Student: A phenylalanine sits on a strand of the sulfur relay protein DsrC, from sulfur-oxidizing symbionts, facing a 64-residue minibinder.

The target is MGITQLKQATAFIAVEVDEEGFLEDFNNWSESFADAIALDHGLTLDYEKLQLVGRMREAYVRNGSIISLRKMCRENEIDKKRIQHLFGSCLLLWRLSGLPYPGEEARSYLS

The starting binder is MSELEKKFKKEFEEIYEENPNAKKIMVIPLKKDKEILEALKVVSKEIKKKYPGKRSLEILGLLN

Predicted structure:
């Protein structure tokens, strides 16, 4: 299995995803990936948003589940409404962070 | 085929050849440029003909 399944071509990013469109390999994430996904959703990633994406990824390394969102929120003194304001949804934050498919119940919760 | 389309075709071929075990590949445009999106649409059809069956390809932004 190759380490570099993420490819940044001249005008696009190509990544391996699962059937639901979530990043297949956590380590193939990049800032360019996050920026490209955000652009598709009409969102610009400023410093604050990129910091939160990083903290979301760090929380996922420690926790490995939907609980990572709750812990990231607690650690950074933010709530779900703040995330919805910044990113449009918790699901978009999850996708921008390059996290794997969270399961159907968790996906509904994140929407 | 335009020069942009030829370039994208080569890049898609490299992606497919370098990742033979990938099941689904998502292509995300770096900007919402009309020429880029059209070239990606054209090339995706060509690539699906060249590599039938095994891997699905999704291009974000083309269905919105």

How do they meet?

Tutor: That residue, target Phe12, lies against the binder's helices, while a binder strand pairs with target Ile13, Val15 and Val17. Every structure here, and every gain, loss or tie in binding, is a computational estimate rather than a measurement.

Student: What does changing binder glutamate 11 to valine do?

Tutor: Predicted affinity holds steady. This first-helix position loses its hydrogen bonds to target Thr10 but still touches target Phe12, so those bonds seem dispensable. The start remains the working design.

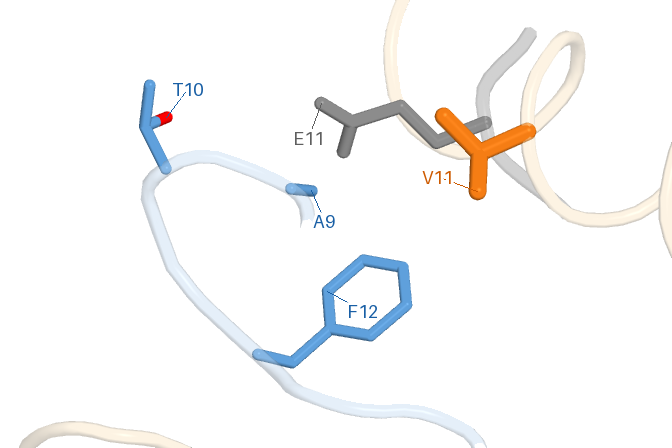
Glutamate 11 (old, gray) to valine (new, orange), with target Ala9, Thr10 and Phe12 in blue. Only one of the repeated predictions is pictured each time, with dashes for its possible hydrogen bonds; only those that persist from model to model count as bonds in the text.

Student: And lysine 7 to arginine with isoleucine 28 to glutamate?

Tutor: Predicted affinity falls sharply, and no reliable pose emerges. Lys7 originally bonds to target Thr10, and the strand's Ile28 rests against target Phe33, Ala36 and Ile37. Burying a charge there is probably costly, though neither change is isolated.

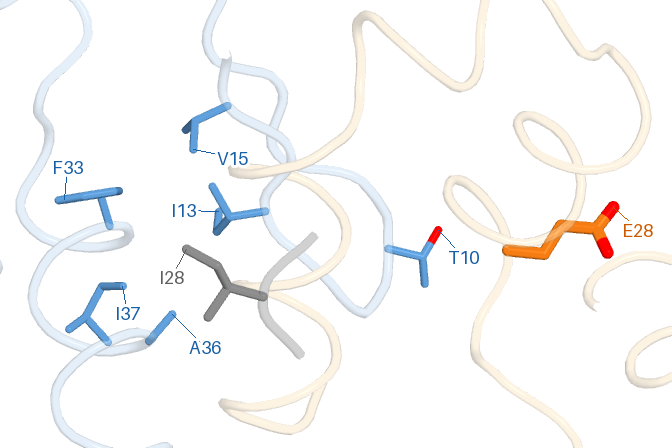
Isoleucine 28 to glutamate, overlaid on the earlier pose near target Phe33, Ala36 and Ile37.

Student: Glutamate 11 to alanine, isoleucine 15 to valine and lysine 31 to arginine?

Tutor: The trio is predicted to weaken binding. Ala11 only grazes target Phe12, and Val15 leaves it for target Ile3, while the loop's Arg31 makes little contact. Thinner cover over the ring may be responsible.

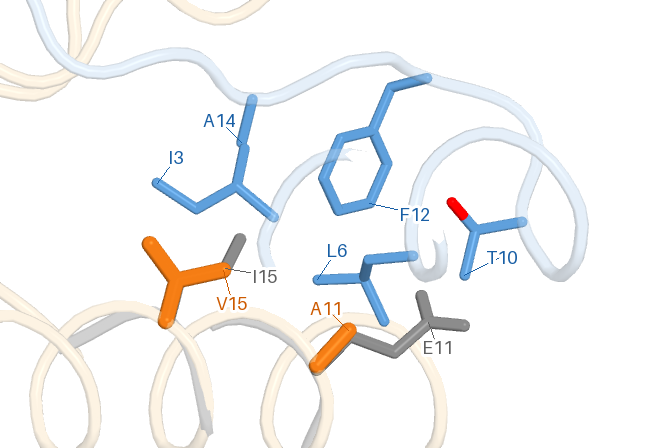
Glutamate 11 to alanine and isoleucine 15 to valine, near target Ile3, Phe12 and Ala14.

Student: Phenylalanine 8 to lysine?

Tutor: Predicted affinity falls. In the first helix, Phe8 covers target Ala11 and Phe12, whereas lysine keeps only Phe12. A flexible, charged chain likely suits this nonpolar patch less well.

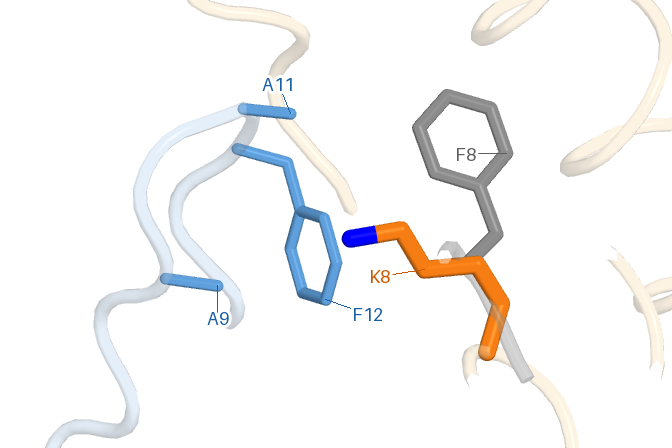
Phenylalanine 8 to lysine, beside target Ala11 and Phe12.

Student: Serine 44 to leucine?

Tutor: Predicted binding is essentially unchanged. Neither side chain makes lasting contact with the target from this spot in the second helix.

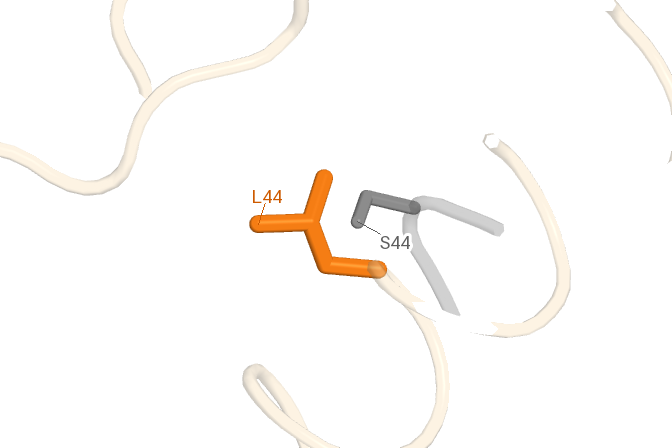
Serine 44 to leucine, with no target residue nearby.

Student: What about lysine 7 to leucine, isoleucine 25 to histidine and leucine 30 to alanine?

Tutor: They are predicted to diminish binding greatly. Leu7 loses target Thr10, although His25 gains packing along the target strand. In the loop, Ala30 keeps its backbone bond to target Ala11 but cannot reach target Phe12 and Ile13, plausibly leaving a gap.

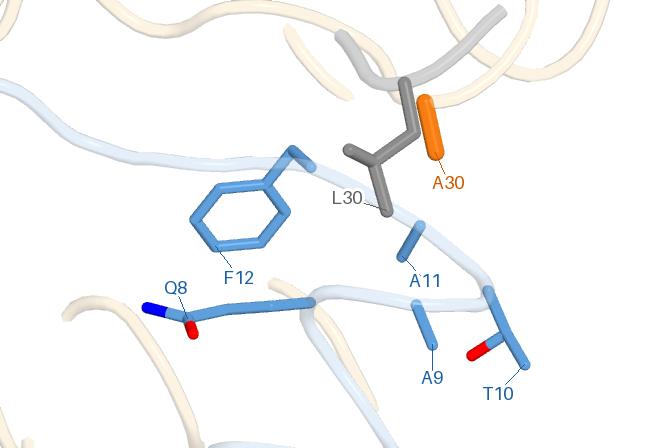
Leucine 30 to alanine, near target Ala11 and Phe12.

Student: Glutamate 11 to tyrosine, valine 27 to phenylalanine and isoleucine 28 to alanine?

Tutor: Predicted affinity falls steeply, and the pose shifts. Both new rings touch target Phe12, but position 28 loses its backbone bond to target Ile13 and its hold on the target helix. Crowding, lost packing or both could explain it.

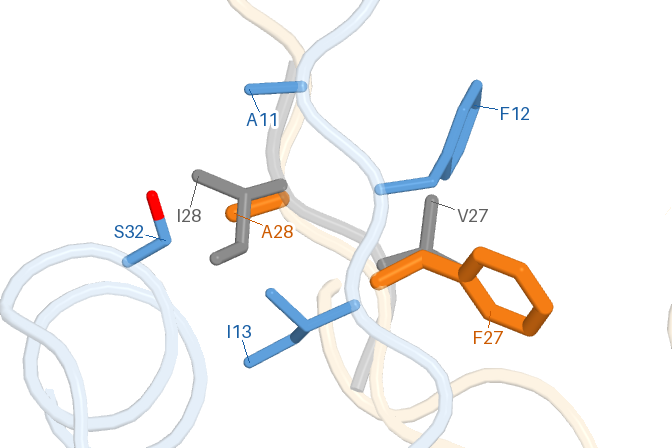
Isoleucine 28 to alanine and valine 27 to phenylalanine, near target Phe12 and Ile13.

Student: Methionine 26 to tyrosine?

Tutor: This is predicted to strengthen binding, and it becomes the working design. Like methionine, tyrosine bonds through its backbone to target Val15 and lies against target Val17 and Gly21. Its flat ring may fit that surface better. Binder Lys23 and Leu63 also gain contacts, with target Glu19 and Leu39 respectively.

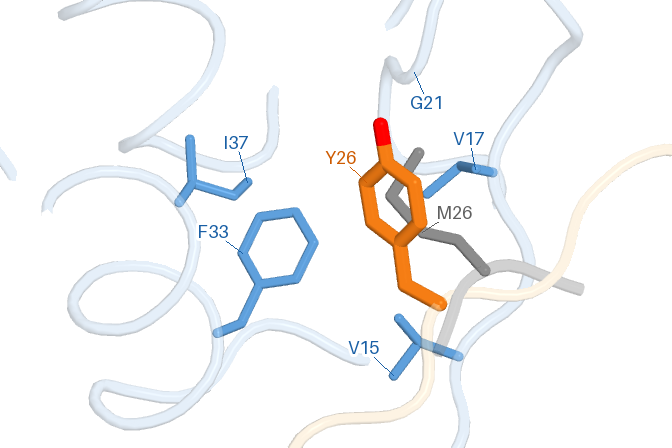
Methionine 26 to tyrosine, near target Val15, Val17 and Gly21.

Student: Phenylalanine 8 to isoleucine, lysine 24 to leucine and proline 29 to glutamate?

Tutor: Predicted affinity falls drastically, leaving no trustworthy pose. The variant removes the ring against target Phe12, a strand lysine bonded to the backbone of target Glu19, and a proline that may stiffen the binder. Their effects cannot be separated.

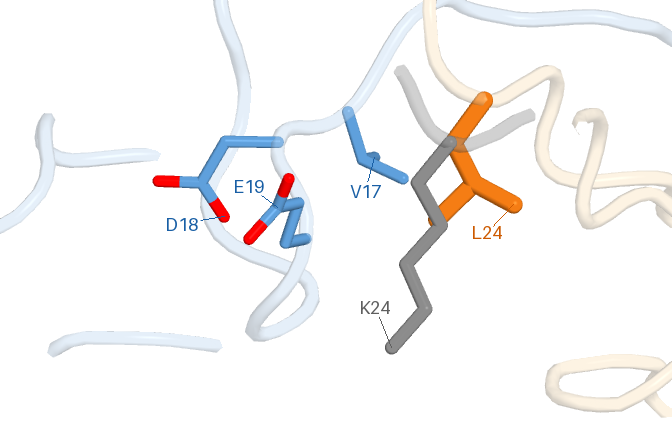
Lysine 24 to leucine, near target Val17 and Glu19.

Student: Alanine 22 to arginine with tyrosine 26 to phenylalanine?

Tutor: The pair is predicted to diminish binding. Loop position 22 loses its contact with target Glu16, despite arginine's opposite charge. Phe26 keeps tyrosine's contacts, so the missing hydroxyl may matter, but so may the arginine.

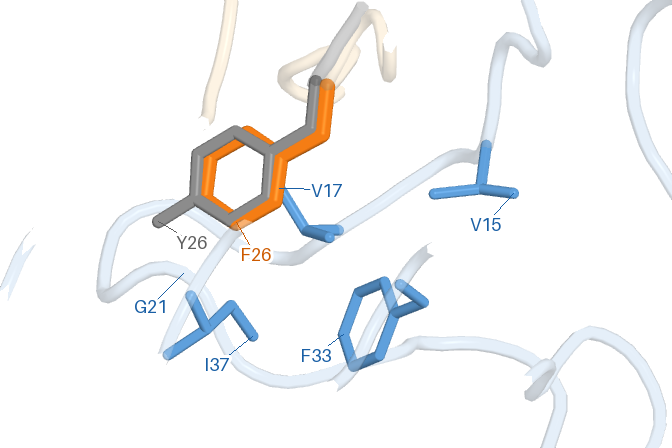
Tyrosine 26 to phenylalanine, near target Val17 and Gly21.

Student: Leucine 30 to methionine with leucine 60 to tyrosine?

Tutor: Predicted affinity falls a long way. Met30 keeps leucine's partners. In the tail, Tyr60 extends from target Ala36 to Ile37 and Asp40, but binder Gly61 loses its backbone bond to that aspartate. The bulky ring may displace the tail, though methionine could contribute too.

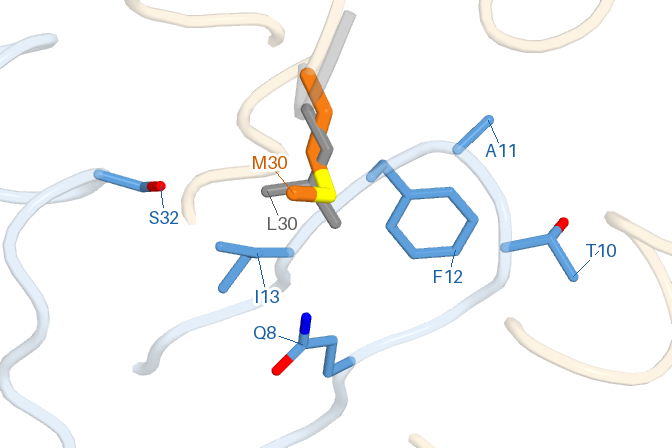
Leucine 30 to methionine, near target Ala11, Phe12 and Ile13.

Student: Lysine 7 to aspartate with isoleucine 25 to leucine?

Tutor: Together they are predicted to weaken binding. Position 7 has little contact to lose, and Leu25 moves toward target Glu16. Binder Lys24 loses its bond to target Glu19, and binder Glu58 nears target Asp40, where like charges may repel.

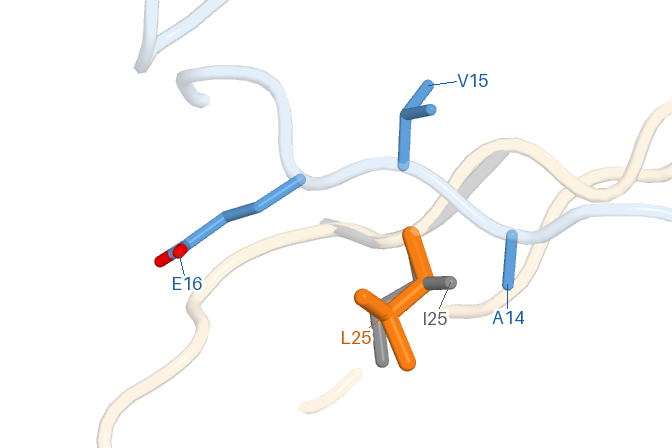
Isoleucine 25 to leucine, beside target Ala14, Val15 and Glu16.

Student: Asparagine 21 to lysine?

Tutor: Predicted affinity stays level. Either loop residue merely brushes target Glu16, and no salt bridge appears.

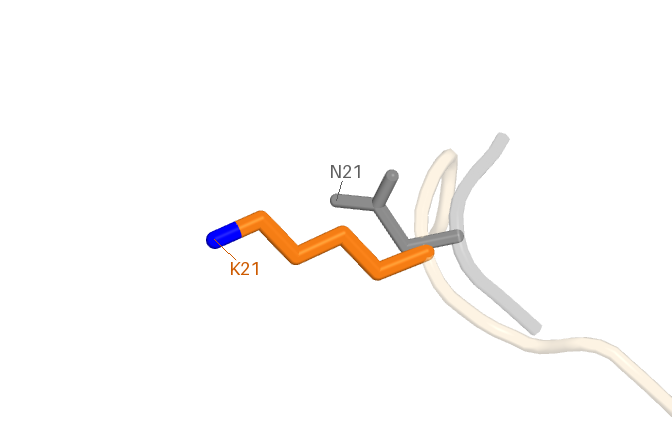
Asparagine 21 to lysine, with no target residue close enough to draw.

Student: Phenylalanine 12 to leucine, isoleucine 28 to histidine and lysine 32 to asparagine?

Tutor: These are predicted to weaken binding severely, and the pose becomes uncertain. Lys32 is peripheral, but binder Phe12 meets target Phe12, and Ile28 fits against the target helix. Losing an aromatic contact while placing a polar ring in nonpolar surroundings is a plausible cause.

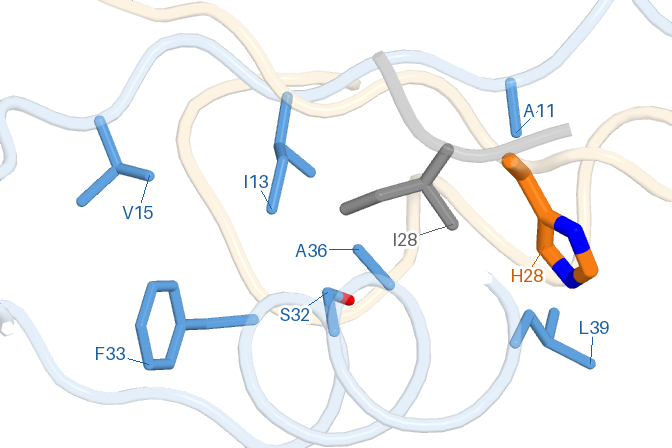
Isoleucine 28 to histidine, near target Ile13, Phe33 and Ala36.

Student: Tyrosine 26 to histidine?

Tutor: Predicted affinity falls. Histidine keeps the backbone bond and the contact with target Val17 but loses target Gly21. A smaller, more polar ring apparently covers this patch less well.

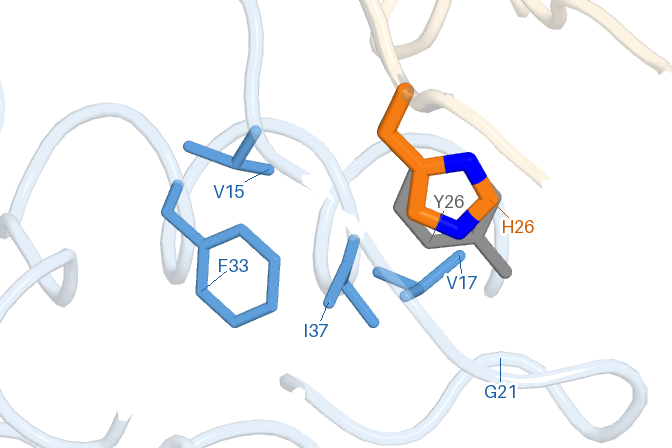
Tyrosine 26 to histidine, near target Val17 and Gly21.

Student: Leucine 30 to tryptophan?

Tutor: It is predicted to diminish binding. Tryptophan retains leucine's partners and adds a backbone contact by hydrogen bonding to target Thr10, yet binder Leu63 loses target Leu39. Leucine's shape probably fits better, whatever tryptophan's extra reach.

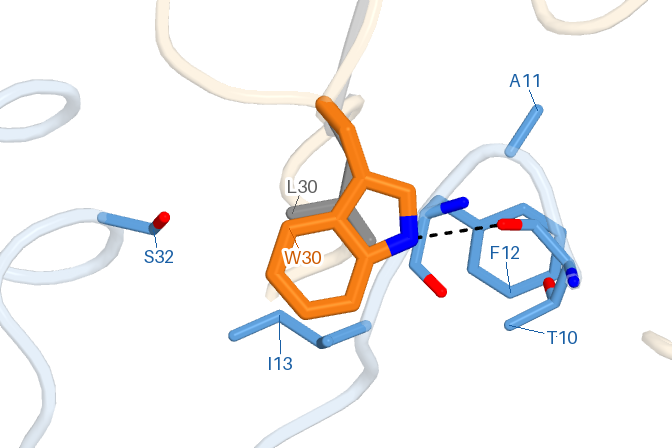
Leucine 30 to tryptophan, near target Thr10, Ala11, Phe12 and Ile13.

Student: Asparagine 21 to lysine with leucine 60 to isoleucine?

Tutor: Predicted affinity rises, and both changes enter the working design. Ile60 keeps target Ala36 and adds target Ile37, which binder Tyr26 now touches too. Lys21 still only skims target Glu16 and is neutral alone, which points to closer nonpolar packing by the isoleucine.

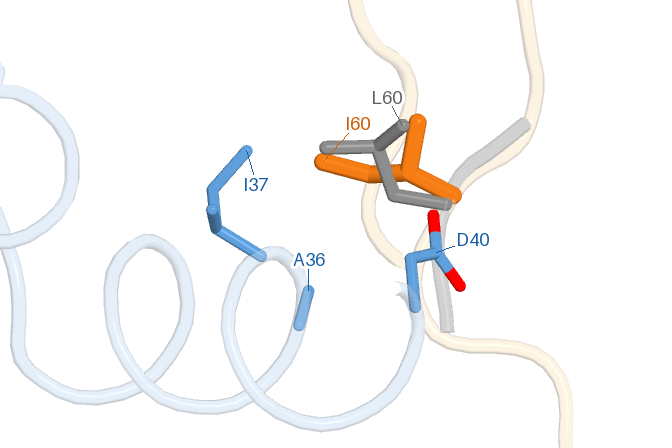
Leucine 60 to isoleucine, near target Ala36, Ile37 and Asp40.

Student: Proline 52 to lysine?

Tutor: Predicted binding is about the same. This loop position has no stable contact with the target either way, and small gains and losses elsewhere seem to cancel.

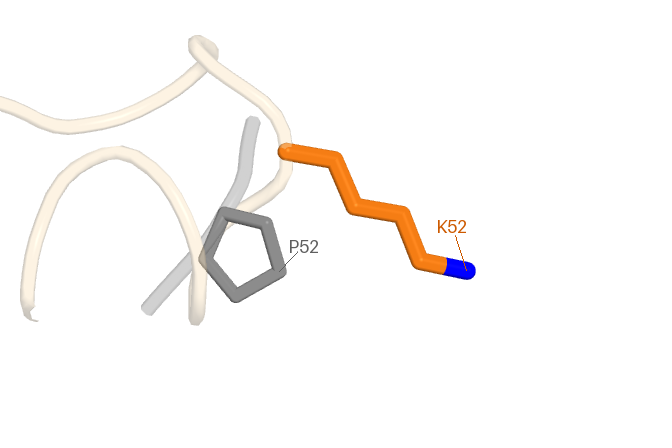
Proline 52 to lysine, with no target residue nearby.

Student: Tyrosine 16 to leucine, proline 52 to lysine and leucine 62 to glycine?

Tutor: The set is predicted to boost binding, and all three are kept. Positions 16, in the first helix, and 52 remain off the interface, and 62 only grazes target Asp40 before and after. Binder Ile25 gains target Ala14, but that also happens with the neutral Lys52 change alone, so the contacts do not explain the gain.

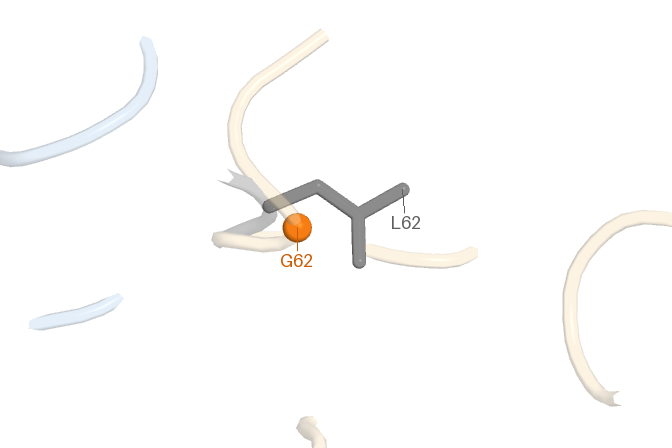
Leucine 62 to glycine, with no target residue close enough to draw.

Student: Which design is best overall?

Tutor: That one, with predicted affinity far above the start and a confidently modelled interface. It carries Leu16, Lys21, Tyr26, Lys52, Ile60 and Gly62.

Its sequence is MSELEKKFKKEFEEILEENPKAKKIYVIPLKKDKEILEALKVVSKEIKKKYKGKRSLEIIGGLN

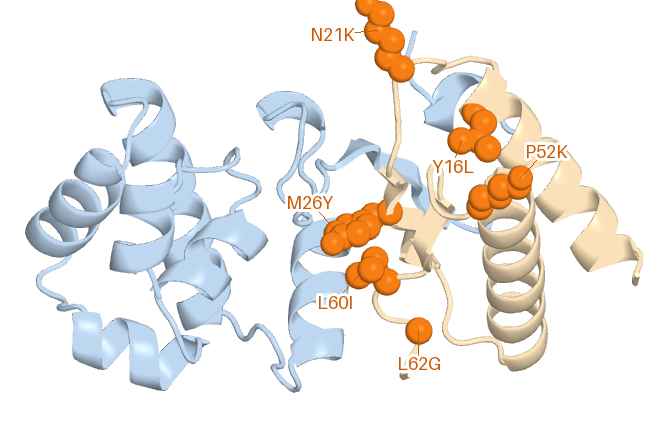
The final complex, with target pale blue, binder pale orange and changed side chains as orange spheres.

Student: So what does this target want?

Tutor: The predictions favor a binder whose backbone at 24, 26, 28 and 30 pairs with target Val17, Val15, Ile13 and Ala11, with nonpolar side chains, including binder Phe8, Phe12, Ile15 and Val27, surrounding target Phe12. They favor tyrosine at binder 26 over target Val17 and Gly21, leucine at 30, and isoleucines at 28 and 60 against the target helix.

They disfavor lysine at binder 8, histidine at 26 and tryptophan at 30. Combined changes also argue, less directly, against tiny or polar residues at 28 and a bulky ring at 60. Close-fitting nonpolar packing appears to matter more than hydrogen bonds to target Thr10.